# Mutating a nanobody against an Amycolatopsis phosphopantetheine-binding protein

The target is a phosphopantetheine-binding protein from Amycolatopsis, possibly a single domain of it: MPDRACPIGDYGRHRLPVNGFVMVAAGRLVYRRAMFSLSADEVESRIKRILVEDAYLDLPVDSIRASDGLAVDLGLDSLGFTELRVQCERQFATKIPDEQFNSVRFHSVGSVRDLILELHR

The starting binder is a nanobody, numbered sequentially along its chain: QVQLQESGGGLVQAGGSLRLSCKASGIILREYVMTWYRQAPGKERELVALILPAGLTATVDSVKGRFTISRDNVQNTVYLEMNNLKPEDTAVYYCNADNPFTGANYWGQGTQVTVSS

All structures and mutation effects described here are inferred from computer predictions rather than measured.

## Round 1: L52I, A54S and N105Y

For the variant with binder mutations L52I, A54S and N105Y, the predicted strength of binding shrinks. In the baseline, here the starting design, CDR2 residue L52 rests against target F92. Nearby A54 touches target R46, Q91 and F92, and its backbone hydrogen-bonds to R46 and Q91. In CDR3, N105 meets target V24.

The variant has no reliable modeled pose. Altered branching, an added hydroxyl or a large ring could each disturb the fit, and the baseline stays.

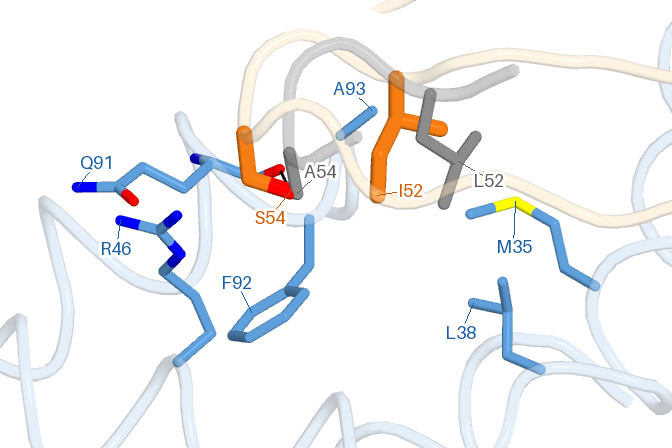
A54S and L52I near target R46, Q91 and F92, with old side chains in gray, new ones in orange and target residues in blue. These views use one predicted model apiece and draw its polar contacts as dashes; the description keeps to bonds found in a majority of the models.

## Round 2: R30K, A54P and L56F

Versus the baseline, the R30K, A54P and L56F variant is predicted to be a much weaker binder. R30, in CDR1, has no lasting target contact, whereas L56, in CDR2, nestles against target L38, E42 and V43.

The variant cannot be placed with confidence. Proline at 54 removes a backbone NH where the backbone bonds to the target, and phenylalanine at 56 adds bulk. Either might be responsible, and all three mutations are dropped.

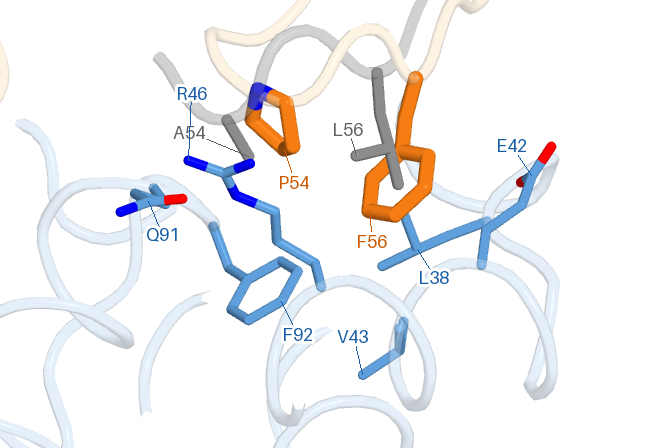
L56F and A54P with target L38, E42, V43, R46, Q91 and F92.

## Round 3: L56K

What is modeled here is L56K alone, and it appears to impair binding severely. No dependable pose remains. Lysine might seem a good partner for target E42, but the leucine it replaces also covers target L38 and V43. Placing a charge against those nonpolar side chains is probably costly, so L56 stays.

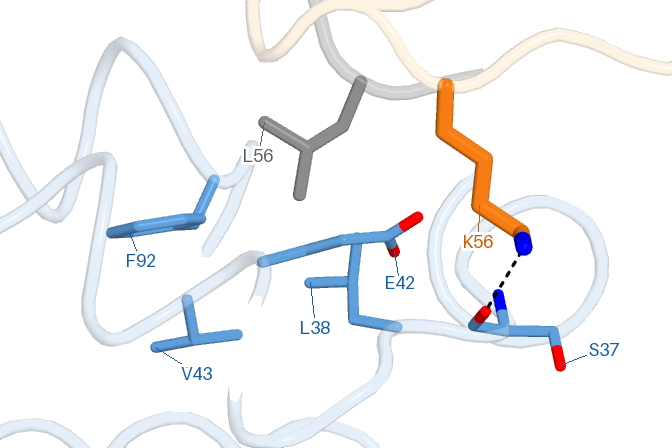
L56K with target S37, L38, E42, V43 and F92.

## Round 4: A54F

Looking at A54F, the predicted binding verdict is strongly unfavorable. Alanine sits close enough to target Q91 for their backbones to hydrogen-bond, with target R46 and F92 alongside. The variant yields no trustworthy pose, but a phenyl ring plausibly cannot fit into so close an approach. The baseline keeps A54.

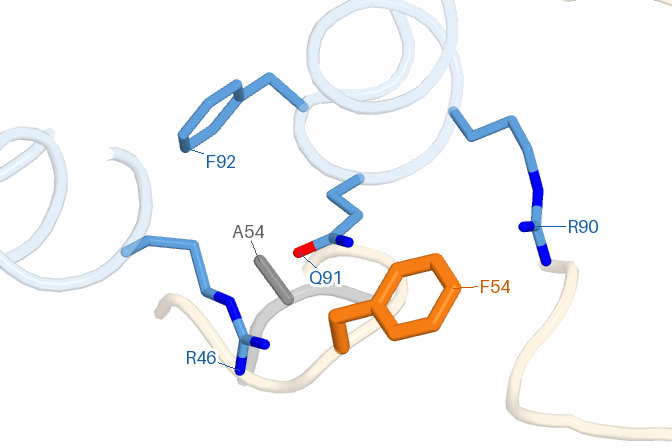
A54F with target R46, R90, Q91 and F92.

## Round 5: P100I

When P100I is applied, the predicted hold on the target strengthens. This CDR3 proline touches target A93, and isoleucine reaches both A93 and T94 in the same target loop. The binder repositions, and its framework residue V60 leaves target M35.

The branched side chain likely covers more of the loop, and removing proline may also let CDR3 settle differently. P100I enters the baseline.

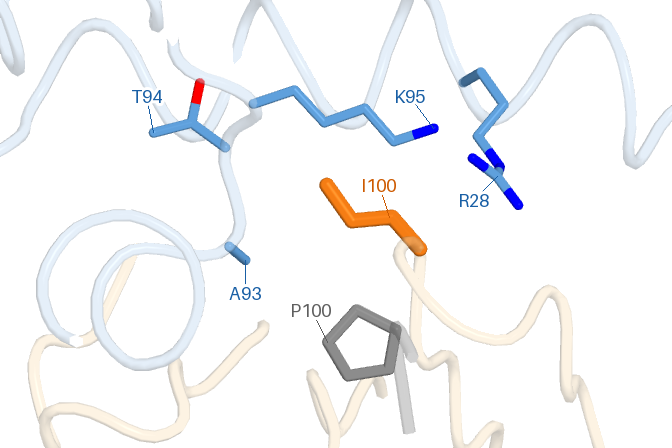
P100I with target R28, A93, T94 and K95.

## Round 6: L56P

Here's the takeaway for L56P: predicted binding deteriorates sharply. In the updated baseline, L56 touches target F92 as well as L38, E42 and V43. Proline is shorter and restricts the backbone, so CDR2, as it stands, may be unable to bring it against that patch. No convincing pose emerges to check this, and the mutation is discarded.

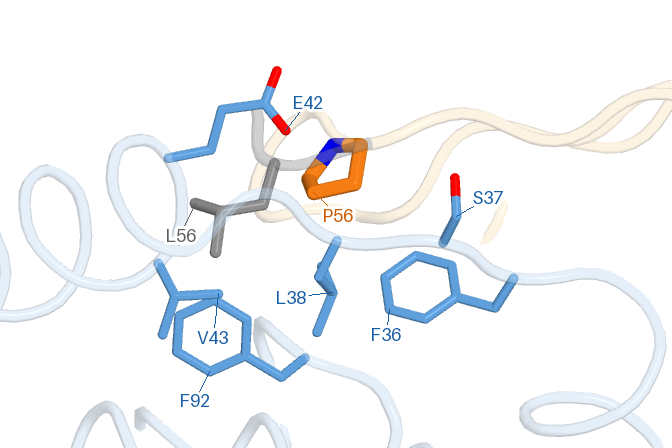
L56P with target F36, S37, L38, E42, V43 and F92.

## Round 7: L50W, D98S and N105D

For the L50W, D98S and N105D variant, the computed strength of binding shrinks greatly. In the baseline, L50 in CDR2 leans on target Y31, while N105 now meets target Y11. The starting design also has a salt bridge from D98, in CDR3, to target R28.

The mutations add bulk at 50, remove the acid at 98 and introduce one at 105. With no reliable pose, their effects cannot be separated, and none is kept.

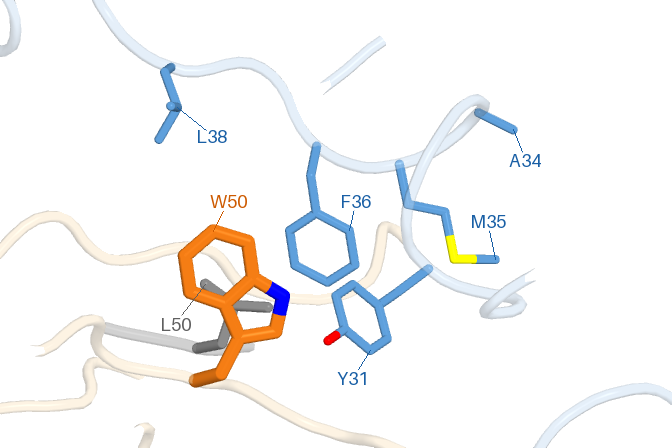
L50W with target Y31, A34, M35, F36 and L38.

## Round 8: I28T

Versus the baseline, the I28T variant is predicted to be the weaker binder. Neither residue at this CDR1 position holds a contact with the target. The pose moves and binder I100 picks up target R28, but the contacts do not explain the loss. The isoleucine may help shape its own loop, and it stays.

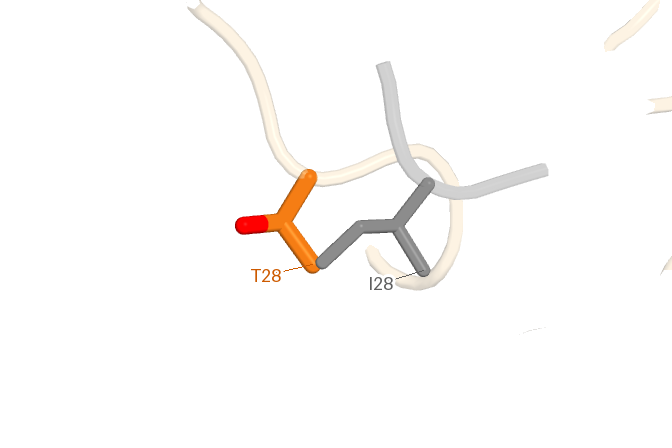
I28T, with no target residue close enough to be drawn.

## Round 9: G103D

The next mutation modeled is G103D, and it appears to enhance binding. The CDR3 glycine has no persistent target contact, and in the adjusted pose the aspartate only grazes target R13.

So light a touch is a thin explanation. An acid may suit the positive charge nearby, or replacing glycine may steady the loop. G103D joins P100I in the baseline.

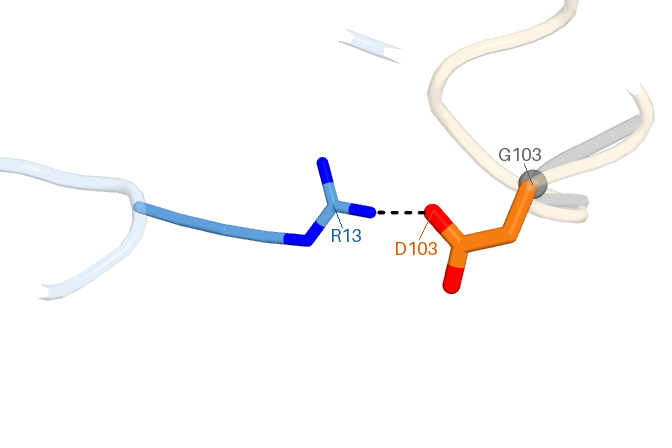
G103D with target R13.

## Round 10: L56S, T57R and F101H

Looking at L56S, T57R and F101H together, the computed verdict is very unfavorable. Serine at 56 merely brushes target L38 and E42, giving up V43 and F92. Its CDR2 neighbor at 57 trades a faint touch on target L38 for one on F36.

In CDR3, F101 lies against target E89, R90 and K95. Histidine loses R90 but hydrogen-bonds to the backbone of E89 and T94. As the binder moves, its I100 gains target K95 and its A54 loses target R46. The new polar bonds seemingly cannot repay the lost packing, though no single mutation can be blamed. The baseline stands.

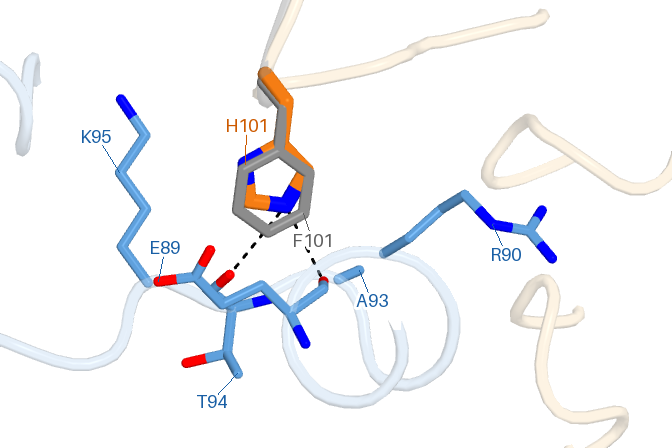
F101H with target E89, R90, A93, T94 and K95, the old binder laid onto the new pose.

## Round 11: L50I, L52I and T59E

When L50I, L52I and T59E are applied in CDR2, binding is expected to weaken. L50 has no firm contact in the current baseline, and isoleucine there reaches target F36. At 52, isoleucine keeps target F92 but exchanges L38 for F36. Position 59 stays clear of the target with either residue.

Isoleucine branches closer to the backbone than leucine, which may reseat the loop less well, although the added charge could also matter. The set is dropped.

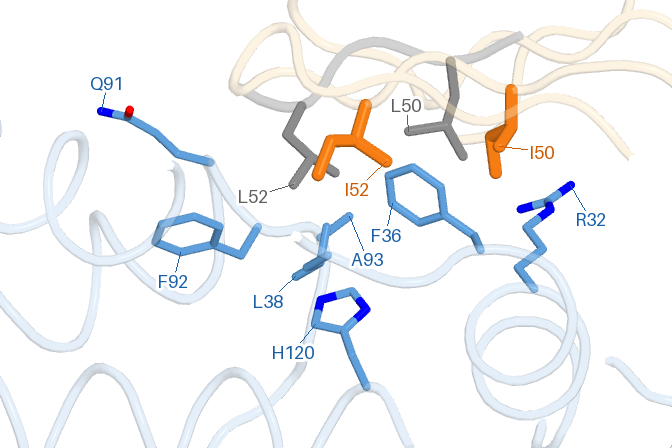
L52I and L50I with target residues including F36, L38 and F92.

## Round 12: D103R

The takeaway for D103R is that modeled binding deteriorates markedly. Where aspartate skims target R13, arginine puts a positive charge near target K95. The pose changes, with binder A54 losing target R46 and binder L56 losing target V43 and F92.

Repulsion at CDR3 may thus unsettle CDR2 as well. Aspartate, glycine and arginine rank in that order here, consistent with a preference for negative charge. D103 stays.

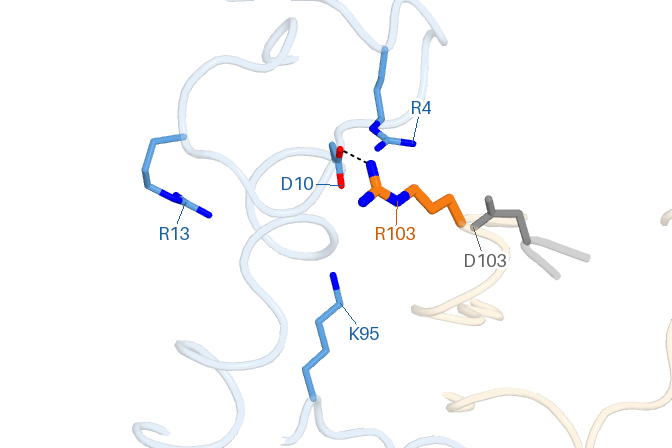
D103R with target R4, D10, R13 and K95.

## Round 13: L52M

For the L52M variant, the predicted strength of binding falls steeply. Leucine sits against target L38 and F92. Methionine keeps both and, in a shifted pose, also reaches target M35 and H120.

The wider reach does not explain the decline. Perhaps the longer, more flexible chain fits less snugly than leucine, which remains in the baseline.

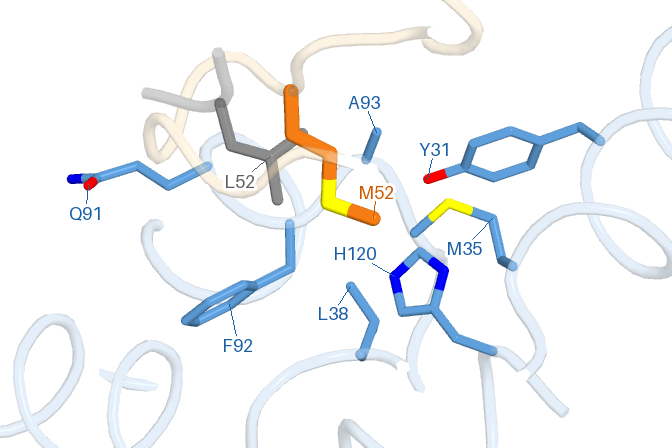
L52M with target residues including M35, L38, F92 and H120.

## Round 14: L56P

Versus the baseline, which now includes G103D, the L56P variant is probably a far weaker binder. As in round 6, leucine's contacts with target L38, E42, V43 and F92 give way to an unresolved pose. The change in CDR3 apparently does nothing to help CDR2 accommodate proline, and L56 is retained.

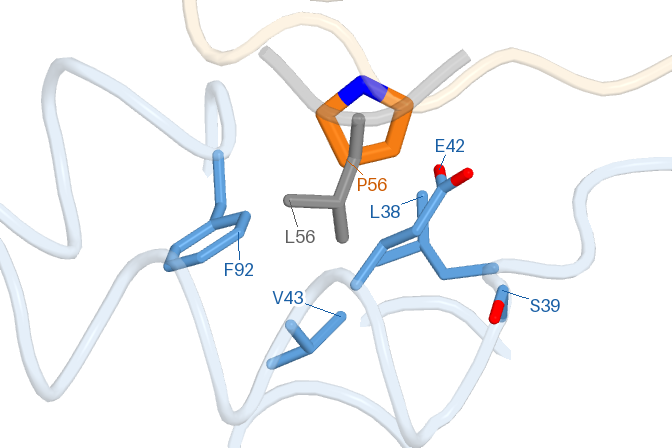
L56P with target L38, S39, E42, V43 and F92.

## Round 15: F101Y

This round models F101Y, which appears to impair binding. Tyrosine's hydroxyl offers a polar group, and the residue hydrogen-bonds to target E89. It still lies against E89 and R90 but leaves K95. Elsewhere, binder V60 regains target M35 while binder L56 slips off target V43.

Like histidine in round 10, tyrosine adds hydrogen bonding without a predicted benefit, possibly because it displaces the packing around it. F101 stays.

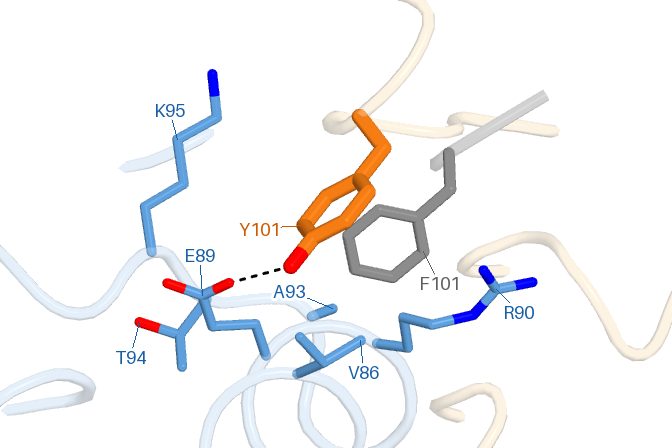
F101Y with target V86, E89, R90, A93, T94 and K95.

## Round 16: L56H

Looking at L56H, the modeled verdict is heavily unfavorable, and the variant finds no credible pose. Histidine's polar ring is probably a poor match for the nonpolar surface of target L38, V43 and F92 that leucine covers, even with E42 close by. The baseline is unchanged.

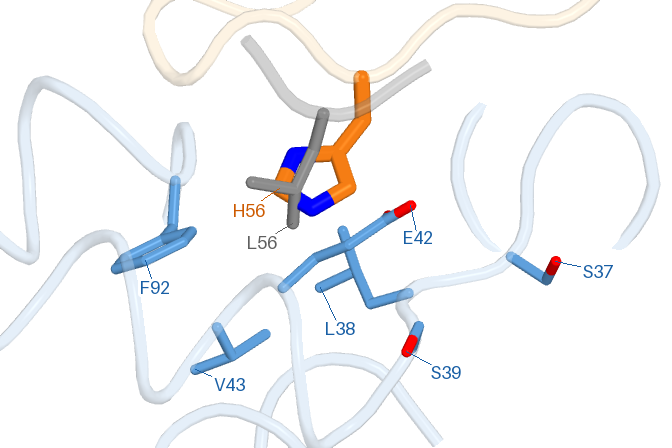
L56H with target S37, L38, S39, E42, V43 and F92.

## Round 17: E31D

When E31D is applied, binding should weaken, according to the prediction. The mutation shortens a CDR1 side chain while keeping its charge. Neither version maintains a target contact, so although the pose shifts, the contacts offer no explanation. E31 is kept.

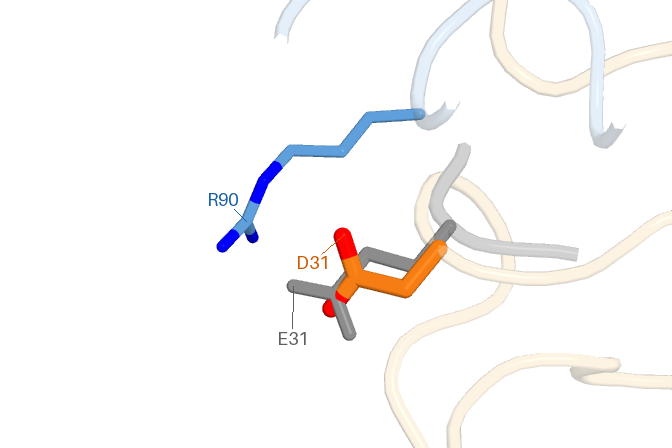
E31D with target R90.

## Round 18: V33E, T59Y and I100D

Here's the takeaway for V33E, T59Y and I100D: computed binding deteriorates badly. In CDR1, V33 just reaches target A93, and glutamate makes only glancing contact with A93 and H120. Tyrosine at 59 brushes target F36, where threonine made no regular contact.

Aspartate at 100 abandons target A93 and T94 for a salt bridge with R13. Binder P53 gains target A93, but binder A54, L56 and F101 lose target F92, L38 and R90, respectively. The salt bridge may draw the binder out of its seat, though the mutations are not tested separately. None is carried forward.

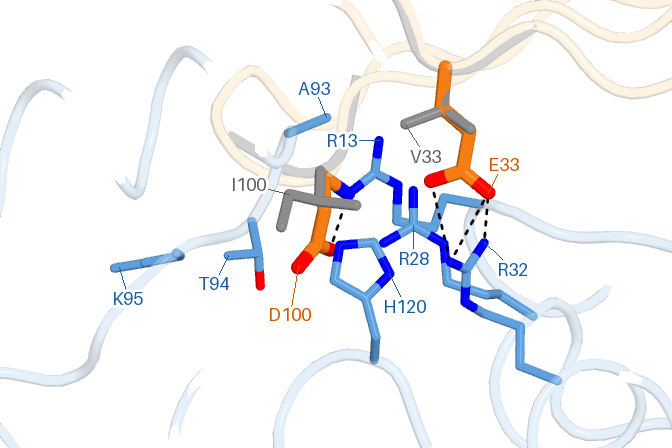
I100D and V33E with target residues including R13, A93, T94 and H120, the old binder laid onto the new pose.

## Round 19: L29V, A54G and L56P

For the L29V, A54G and L56P variant, the predicted strength of binding grows. Position 29, in CDR1, stays off the target. Glycine at 54 gives up alanine's packing but keeps the backbone bond to target Q91 and restores the one to R46. Proline at 56 holds target E42, V43 and F92, exchanging L38 for R46.

In the new pose, binder T57 hydrogen-bonds to target E42 through both backbone and side chain. Binder L52 gains target H120, while binder F101 loses target R90.

L56P alone is strongly disfavored in rounds 6 and 14, so its context matters. Flexible glycine may let CDR2 bend in a way that accommodates proline, but a role for L29V cannot be excluded. All three enter the baseline.

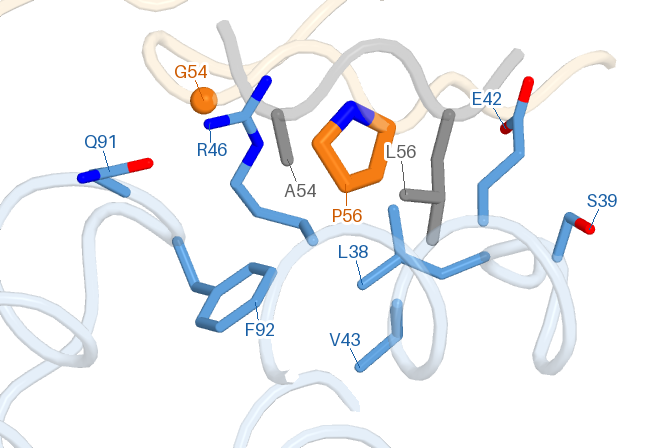
L56P and A54G with target residues including E42, V43, R46, Q91 and F92.

## The resulting design

The best design overall carries L29V, A54G, L56P, P100I and G103D: QVQLQESGGGLVQAGGSLRLSCKASGIIVREYVMTWYRQAPGKERELVALILPGGPTATVDSVKGRFTISRDNVQNTVYLEMNNLKPEDTAVYYCNADNIFTDANYWGQGTQVTVSS

It is predicted to bind far better than the starting nanobody, with moderate confidence in the modeled interface.

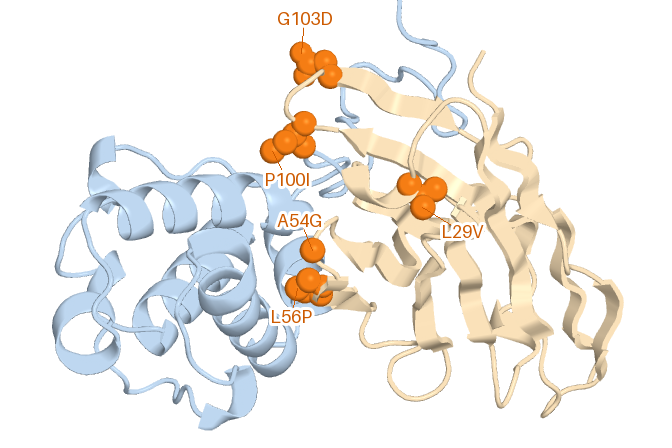
The whole final complex, with the target in pale blue, the binder in pale orange and side chains that differ from the start as orange spheres.

## What this target wants from a binder

The predictions favor a close fit between CDR2 and the target's helical residues E42, V43, R46, Q91 and F92. Binder position 54 suits a very small residue whose backbone can bond to the target. Position 56 suits a compact nonpolar one, either leucine or, in the company of G54 and V29, proline. Leucine is preferred at 52, against target L38 and F92, while T57 supplies hydrogen bonds to target E42. Binder L50 and A58 add contact with target F36.

In CDR3, the predictions favor isoleucine at 100 against target A93 and T94, phenylalanine at 101 against target E89 and K95, and aspartate at 103, probably for its charge.

They disfavor bulk at 54, charged or polar residues at 56, methionine at 52 and positive charge at 103. They also caution against trading packing for an extra hydrogen bond or salt bridge, and against assuming that CDR1 residues such as I28 and E31 are free to change because they lie off the interface.